Scientist: One residue stands out on this target: a phenylalanine in its helical part, a large greasy ring with an acidic residue right beside it in the sequence. The target is a GNAT-family acetyltransferase from Flavobacterium branchiophilum, a family that moves acetyl groups from acetyl-CoA onto other molecules. The binder is an 84-residue minibinder, and the starting design is the first baseline.

Target sequence: MKILNANANDLQLIFQFYDFAVAYQKQIFNKHWQGFDVDMIQNEINESRIFKIIENDSTICIFSITYNDAEIWDEKDDIPSIYLHRIVTHPEHHGKHLVKLITNWAINRAKENNISCVRLDTWGDNDKLNAYYQKCGYKLIGYKEINANSSLPKHYDAVVLSLLEIVI

Starting binder: SVAERAKKVLKEAAKKLEEYKKEQKEKGESLDGIPEYMKPILRKLAKEYGVTPKEVIRFYFNSALRGSLAATVVVILAQIYREE

Predicted starting complex, target first:
Amino acid sequence: MKILNANANDLQLIFQFYDFAVAYQKQIFNKHWQGFDVDMIQNEINESRIFKIIENDSTICIFSITYNDAEIWDEKDDIPSIYLHRIVTHPEHHGKHLVKLITNWAINRAKENNISCVRLDTWGDNDKLNAYYQKCGYKLIGYKEINANSSLPKHYDAVVLSLLEIVI
Amino acid sequence: SVAERAKKVLKEAAKKLEEYKKEQKEKGESLDGIPEYMKPILRKLAKEYGVTPKEVIRFYFNSALRGSLAATVVVILAQIYREE
Repeated sequence: MKILNANANDLQLIFQFYDFAVAYQKQIFNKHWQGFDVDMIQNEINESRIFKIIENDSTICIFSITYNDAEIWDEKDDIPSIYLHRIVTHPEHHGKHLVKLITNWAINRAKENNISCVRLDTWGDNDKLNAYYQKCGYKLIGYKEINANSSLPKHYDAVVLSLLEIVI
Repeated sequence: SVAERAKKVLKEAAKKLEEYKKEQKEKGESLDGIPEYMKPILRKLAKEYGVTPKEVIRFYFNSALRGSLAATVVVILAQIYREE
């Protein structure tokens, strides 16, 4: 398996992967993503912050990173961190421990850049996903309530997020 | 062709899924039953058109399809593939 930067030619595939996430969320849960701005995703590609995992010349997972997230993490964002976002696995490749692979990759990237934490958030009421991240080594350290007037995507309106982290 | 048959499976499955979702909404019922409703339909359609779940999934990617109906059908086909 290889982890590579996504490029401009991956834009359509990235949105197909986001369609899988929405499909899964609609079947399993009462919350789902409501779409992402194409310009935001294009900008993340241009900034080399979207990654693809390749196995046998096929993309099996897409994820994004950022180095700050004060809107969710508030003053905790003062600690240098890598934030993982929008981890989506190809439907045929679930159960391959890809979050653990991404986490190990992020830990190594953090060490190389003197970054102290690897962090992610998820819906606070998704017990299965919260338990899965904790089995991958993340500790639940708090919660964030998202108000309706935030600058975050609309699917965060009036929700509680779990804040999970690994300290390097 | 395999692609033409895969296209028909996906199109007919998406239509059945859409009809089911409308029915559930009108009755005020949840959508939790989508996989159980759709799996026998997809198995029957795949058999009738002579294609595998994997061939239909490949068609979805090769044709650059978008939207939650088609994506849902693909997710359920992946579940069928893993069961076989």

How does the binder meet that phenylalanine?

Colleague: It is the target's Phe20, and in the starting model three binder residues pack on it: Phe61 on helix 3, with Ala71 and Val74 on helix 4. Beside it, binder Arg66, in the loop between those helices, forms a salt bridge with the target's Asp19. The same loop hydrogen-bonds through its backbone to the target's Gln16 and Asp19. At the far edge, binder Lys54 pairs with the target's Glu92. All of this is computed, not measured: a model predicts the structures, and each effect comes from comparing its predicted interfaces.

Scientist: The first step is in that loop: methionine in place of Leu65. What does it do?

Colleague: Leu65 offers the target only its backbone, which hydrogen-bonds to Gln16. The replacement is computed to be neutral, so the baseline stays as it is. Met65 keeps the same backbone bond. Both side chains are greasy and similar in size, which probably explains why so little changes.

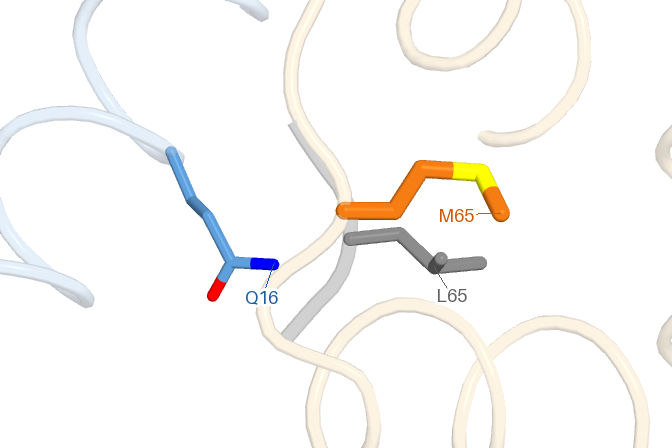
Close-up of methionine in place of Leu65, with the old side chain in gray, the new one in orange and the target's Gln16 in blue. Dashes in these pictures mark polar contacts in a single prediction; only those that persist from model to model count as bonds in the text.

Scientist: Next, on helix 4, histidine in place of Ala71. What does the alanine do there?

Colleague: Ala71 packs its small side chain against the target's Asp19 and Phe20. The replacement is computed to be strongly unfavorable, and the baseline keeps its alanine. With His71 the prediction no longer settles on a binding arrangement, so there are no new contacts to read. The likely problem is size: an imidazole ring needs space that a methyl group does not.

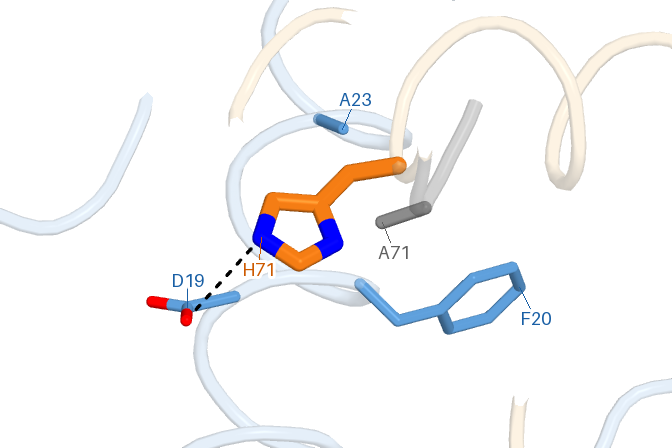
Close-up of histidine in place of Ala71, with the target's Asp19, Phe20 and Ala23.

Scientist: Back in the loop, the step is tyrosine in place of Arg66.

Colleague: Arg66 packs on the target's Phe15 and Gln16 and makes the salt bridge with Asp19. With tyrosine the modelled interface deteriorates sharply, so arginine stays in the baseline. No reliable placement emerges for Tyr66. A plausible reason is the lost positive charge, which leaves Asp19 without its partner.

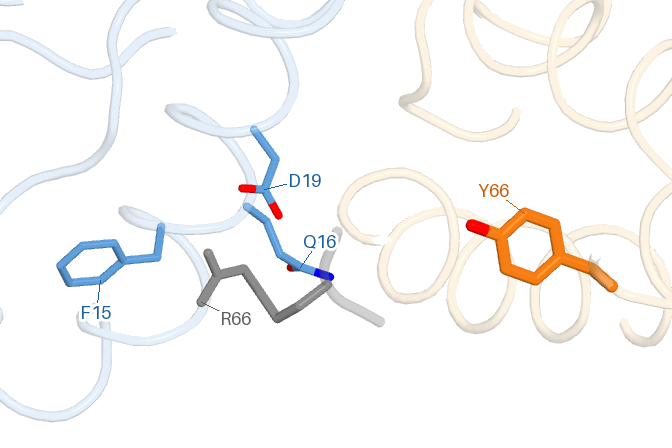
Close-up of tyrosine in place of Arg66, laid onto the earlier design's pose, with the target's Phe15, Gln16 and Asp19.

Scientist: And phenylalanine in place of the same Arg66?

Colleague: The starting contacts are the same: Phe15, Gln16 and the charged pair with Asp19. This replacement, too, is computed to be highly unfavorable and is not kept. Again the model finds no dependable pose. Tyrosine and phenylalanine differ by a hydroxyl, but both lack arginine's charge, so the two results together fit the idea that the charge matters.

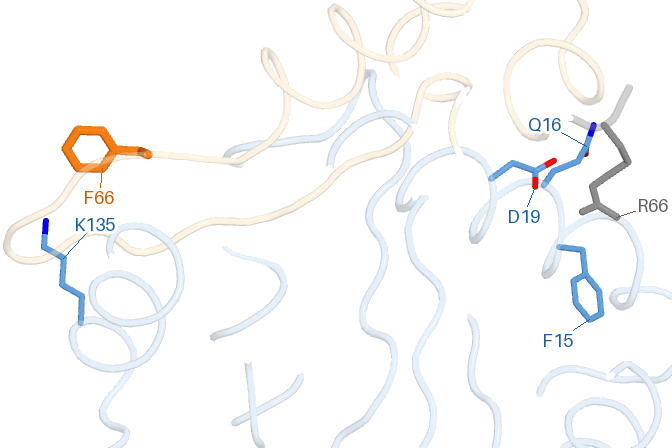
Close-up of phenylalanine in place of Arg66, laid onto the earlier design's pose, with the target's Phe15, Gln16, Asp19 and Lys135.

Scientist: The next step moves to helix 4, with serine in place of Thr72.

Colleague: Thr72 sits at the margin, making only light contact with the target's Ala23 and Gln27. The effect is computed to be negligible, and the baseline does not change. Ser72 still grazes Ala23 but loses Gln27, and binder Arg66 no longer packs on Gln16. Serine is just one methyl group smaller, so a small effect is unsurprising.

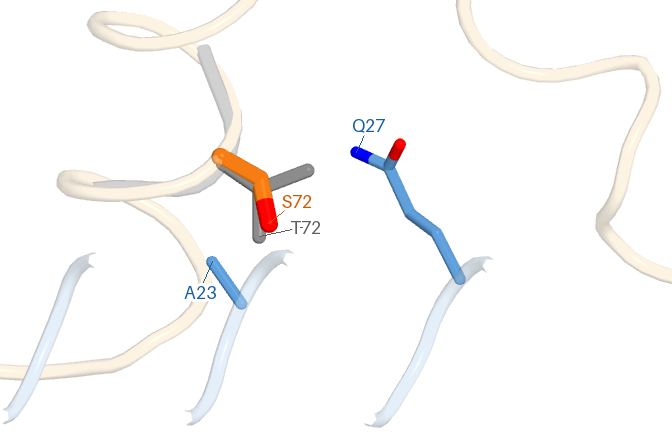
Close-up of serine in place of Thr72, with the target's Ala23 and Gln27.

Scientist: What about isoleucine in place of Thr72?

Colleague: The old contacts are those same light touches on Ala23 and Gln27. Here the modelled interface improves, and Ile72 joins the baseline. Its own contacts stay light and unchanged, while others shift: binder Arg58 gains a salt bridge with the target's Glu92, Lys54 now packs on Glu92, and Phe61 gains Phe17 but loses Leu13. Ile57 lets go of Glu92, and Tyr60 of Phe20. A greasier side chain may suit the spot near Ala23, though the direct contacts alone do not show why.

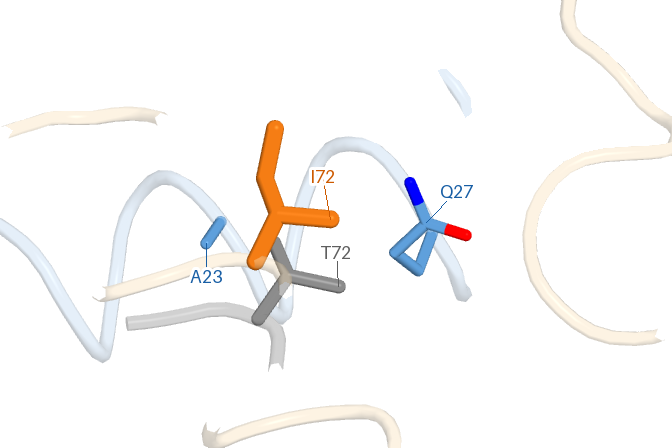
Close-up of isoleucine in place of Thr72, with the target's Ala23 and Gln27.

Scientist: With Ile72 in place, the step on helix 3 is isoleucine in place of Tyr60.

Colleague: Tyr60 hydrogen-bonds to the target's Gln16 through its backbone and packs on the same residue. The replacement is computed to be very unfavorable, so the tyrosine stays. No trustworthy pose remains for Ile60. Since isoleucine also has a backbone able to form that bond, the loss probably lies in the side chain, where a broad aromatic ring gives way to a smaller aliphatic group.

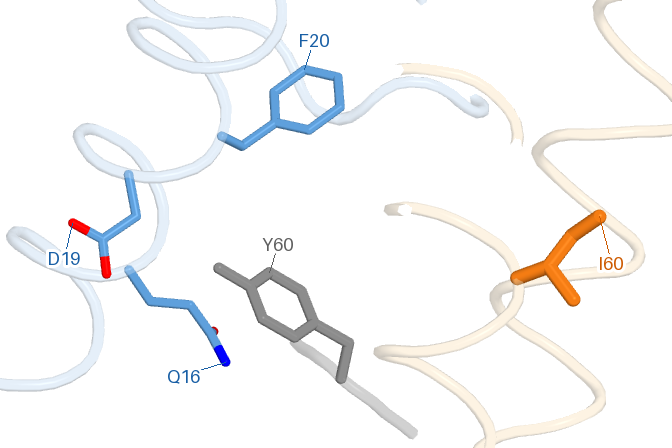
Close-up of isoleucine in place of Tyr60, laid onto the earlier design's pose, with the target's Gln16, Asp19 and Phe20.

Scientist: Now helix 1: phenylalanine in place of Val9.

Colleague: Val9 has no steady contact with the target. Even so, the modelled interface deteriorates badly, and the valine is retained. The prediction loses its confident arrangement altogether. Contacts with the target cannot explain this; perhaps the larger ring disturbs the binder's own packing.

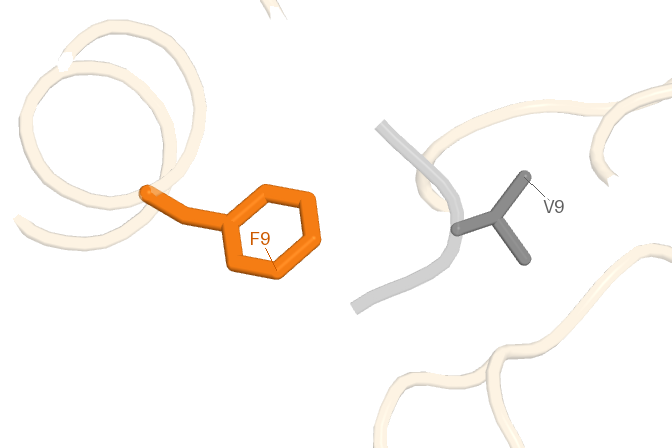
Close-up of phenylalanine in place of Val9, laid onto the earlier design's pose, with no target residue near enough to be drawn.

Scientist: The next step makes four replacements at once: glutamine in place of Lys21 on helix 1, glycine in place of Pro35 on helix 2, and, on helix 4, alanine in place of Val75 and leucine in place of Tyr81.

Colleague: Only Val75 is well engaged, packing on the target's Phe20, Ala23, Tyr24 and Gln27. Pro35 grazes Gln27, while Lys21 and Tyr81 have no steady contact. As a set, the changes are computed to be favorable, and all four enter the baseline. Ala75 keeps Phe20, Ala23 and Tyr24 but gives up Gln27, and Leu81 lightly touches Pro91 and Glu92. Elsewhere, binder Ser63 gains a backbone hydrogen bond to Gln16, and Ala78 now packs on Phe20, while Lys54 loses its salt bridge with Glu92. Nothing here separates the four, so none can take the credit.

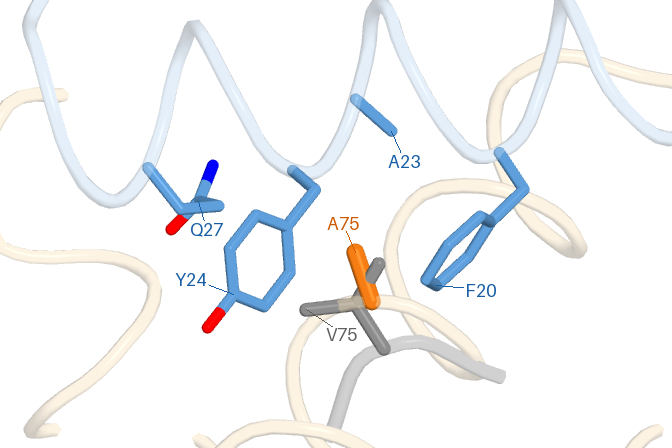
Close-up of alanine in place of Val75, with the target's Phe20, Ala23, Tyr24 and Gln27.

Scientist: Another group of four: glutamate in place of Ile34 on helix 2, methionine in place of Arg66 in the loop, and, on helix 4, aspartate in place of Ile72 and proline in place of Ala78.

Colleague: Arg66 packs on the target's Gln12, Phe15 and Gln16 and pairs with Asp19. Ala78 packs on Phe20, Tyr24 and Pro91, while Ile34 and Ile72 make light contacts around Gln27. The combination is computed to be strongly unfavorable, and none of it is kept. Met66 only brushes Gln16, its salt bridge gone; Pro78 only brushes Pro91, and Glu34 touches nothing steadily. The Tyr60 side chain does gain a hydrogen bond to the backbone of Gln16. The lost charge opposite Asp19 may contribute, but the four effects cannot be told apart.

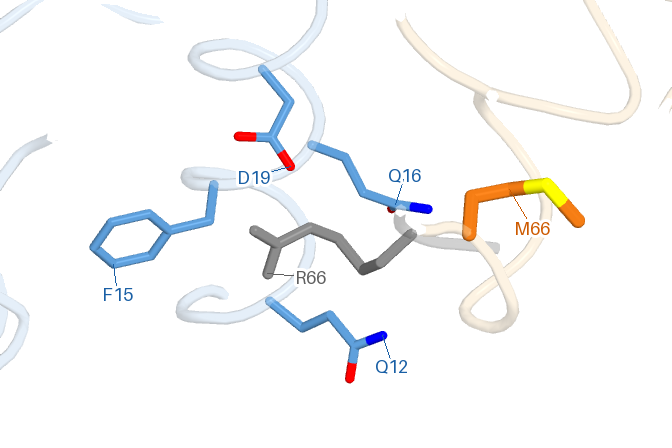
Close-up of methionine in place of Arg66, with the target's Gln12, Phe15, Gln16 and Asp19.

Scientist: The following step also has four: glutamate in place of Tyr60 on helix 3, glutamine in place of Ala64 and tyrosine in place of Leu65 in the loop, and tyrosine in place of Ile72 on helix 4.

Colleague: Tyr60 and Leu65 each hydrogen-bond to Gln16 through the backbone, Ala64 does likewise to Gln12, and Ile72 lightly touches Ala23 and Gln27. Together the replacements make the modelled interface deteriorate greatly, so the baseline carries on without them. No new contact can be read with confidence. Losing the ring at position 60 may play a part, as it may with isoleucine there, but the set does not isolate it.

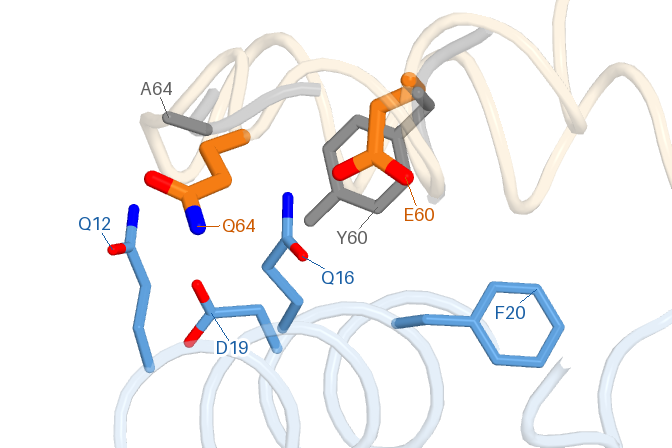
Close-up of glutamate in place of Tyr60 and glutamine in place of Ala64, laid onto the earlier design's pose, with the target's Gln12, Gln16, Asp19 and Phe20.

Scientist: Then a single replacement in the loop before helix 2: asparagine in place of Gly33.

Colleague: Gly33 has no steady contact with the target. The change is computed to make next to no difference, and glycine stays in the baseline. Asn33 does not reach the target either. Arg66 gains packing on Asp19 while Ser63 loses its backbone bond to Gln16. A position away from the interface would be expected to matter little.

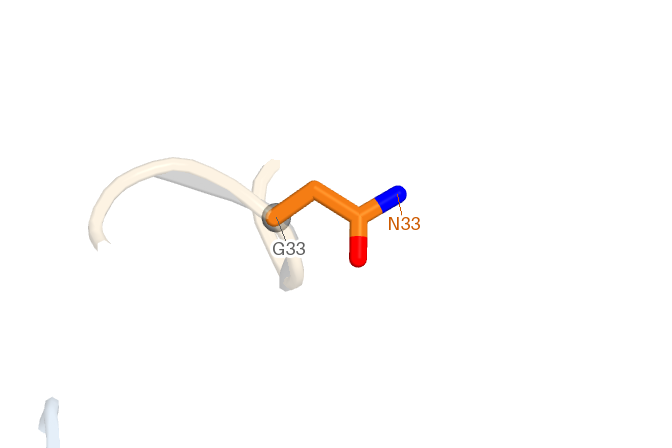
Close-up of asparagine in place of Gly33, with no target residue near enough to be drawn.

Scientist: Four more together: valine in place of Asp32 in that same loop, leucine in place of Phe61 on helix 3, and, on helix 4, threonine in place of Ala71 and proline in place of Ala75.

Colleague: Phe61 is the big contact, packing on the target's Phe17, Phe20, His90 and Pro91. Ala71 packs on Asp19, Ala75 on Phe20, Ala23 and Tyr24, and Asp32 on nothing steady. The group is computed to be severely unfavorable and is dropped. No confident binding arrangement survives. Proline tends to break helices, so Pro75 is one suspect, but the loss of the Phe61 ring is another.

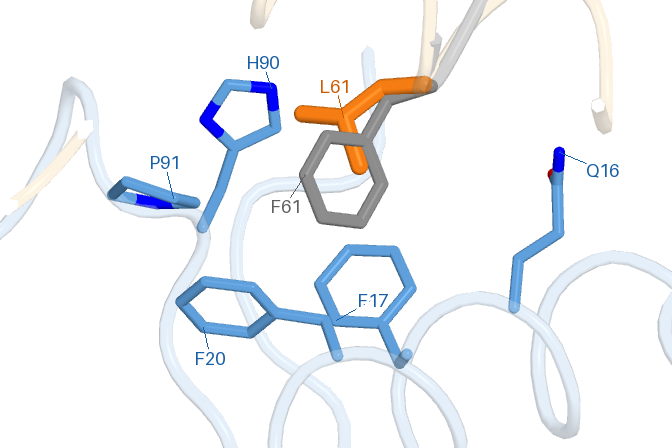
Close-up of leucine in place of Phe61, laid onto the earlier design's pose, with the target's Gln16, Phe17, Phe20, His90 and Pro91.

Scientist: Position 75 comes up alone in the next step, with isoleucine in place of Ala75.

Colleague: Ala75 packs on the target's Phe20, Ala23 and Tyr24. With isoleucine the modelled interface deteriorates by a wide margin, so alanine remains. Ile75 touches the same three residues, but Ala78 loses Phe20, Ile57 loses Pro91 and Ser63 loses its bond to Gln16. Isoleucine may simply be too bulky here, pushing its neighbors out of place.

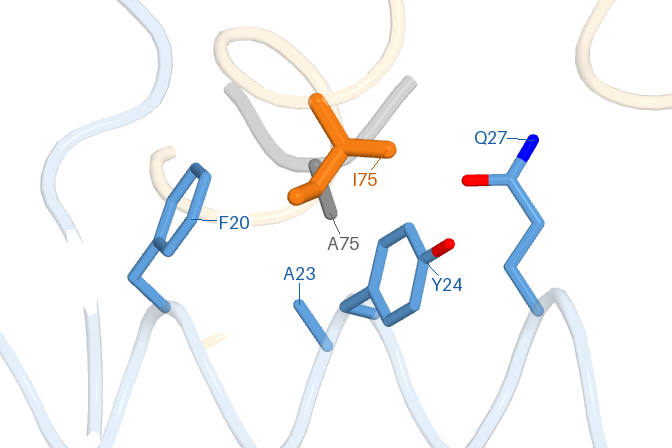
Close-up of isoleucine in place of Ala75, with the target's Phe20, Ala23, Tyr24 and Gln27.

Scientist: Near the start of helix 4, the step is leucine in place of Ala70.

Colleague: Ala70 makes no steady contact with the target. The replacement is computed to be favorable, and Leu70 is carried forward. It does not touch the target either, yet Tyr60 and Phe61 both gain packing on Gln16, and binder Gln79 gains a hydrogen bond to Gln27. Any benefit must be indirect; the larger greasy side chain may steady the binder itself, though the contacts do not prove it.

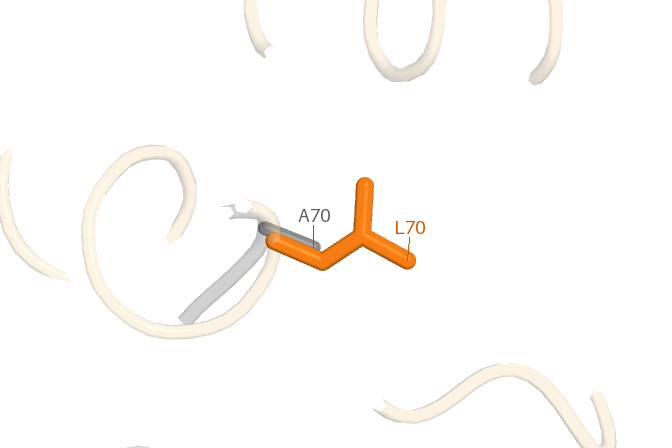
Close-up of leucine in place of Ala70, with no target residue near enough to be drawn.

Scientist: Now tyrosine in place of Phe61 on helix 3.

Colleague: Phe61 now packs on the target's Gln16, Phe17, Phe20, His90 and Pro91. The replacement is computed to be profoundly unfavorable, and phenylalanine stays. The model offers no confident pose for Tyr61. The two side chains differ only by a hydroxyl, so a polar group probably sits badly in this largely greasy setting.

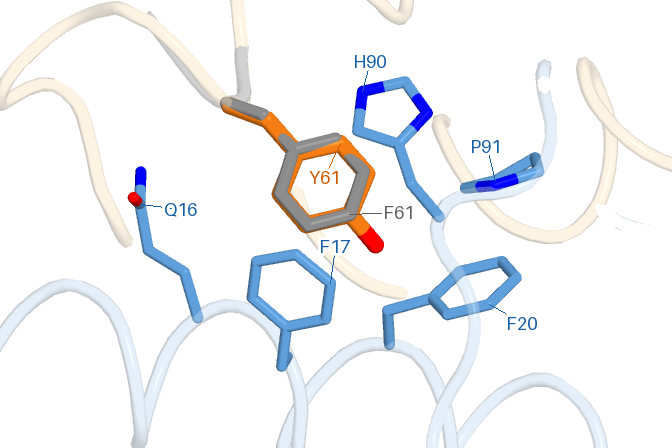
Close-up of tyrosine in place of Phe61, laid onto the earlier design's pose, with the target's Gln16, Phe17, Phe20, His90 and Pro91.

Scientist: Which design stands as the best overall?

Colleague: The baseline with Leu70. It also carries Ile72, Gln21, Gly35, Ala75 and Leu81, and its interface is predicted to be far better than the starting one.

Final binder: SVAERAKKVLKEAAKKLEEYQKEQKEKGESLDGIGEYMKPILRKLAKEYGVTPKEVIRFYFNSALRGSLLAIVVAILAQILREE

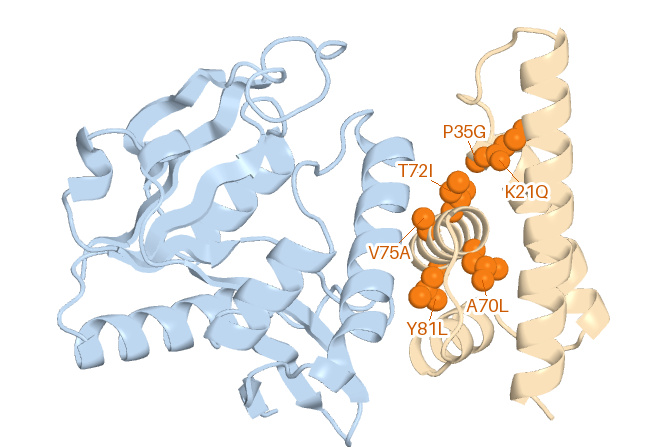
The whole final complex, with the target in pale blue, the binder in pale orange and the side chains that differ from the start as orange spheres.

Scientist: So what does this target want from a binder?

Colleague: The predictions favor a greasy aromatic ring at binder position 61, set against the target's Phe17, Phe20, His90 and Pro91, and without a hydroxyl. They favor tyrosine at 60 beside Gln16, and a positive charge at 66 facing Asp19. Binder Arg58 plays a similar part opposite Glu92, though no step tests it.

Scientist: And helix 4?

Colleague: It appears to need small side chains where it lies close to the target. Alanine suits 71, where histidine fails, and 75, where isoleucine fails. Position 72, at the edge, tolerates serine and gains from isoleucine. Leucine at 70 helps without touching the target.

Scientist: What about the loop, and what is best avoided?

Colleague: Loop residues 63 to 65 serve mainly through backbone hydrogen bonds to Gln12 and Gln16, so a modest change such as methionine at 65 costs little. The predictions disfavor removing the charge at 66, adding bulk at 71 or 75, and enlarging Val9, even though it lies away from the target. Proline within helix 4 is a reasonable thing to avoid as well, but it appears only in mixed sets, so that lesson is less certain. Whether any of these designs really binds remains unknown.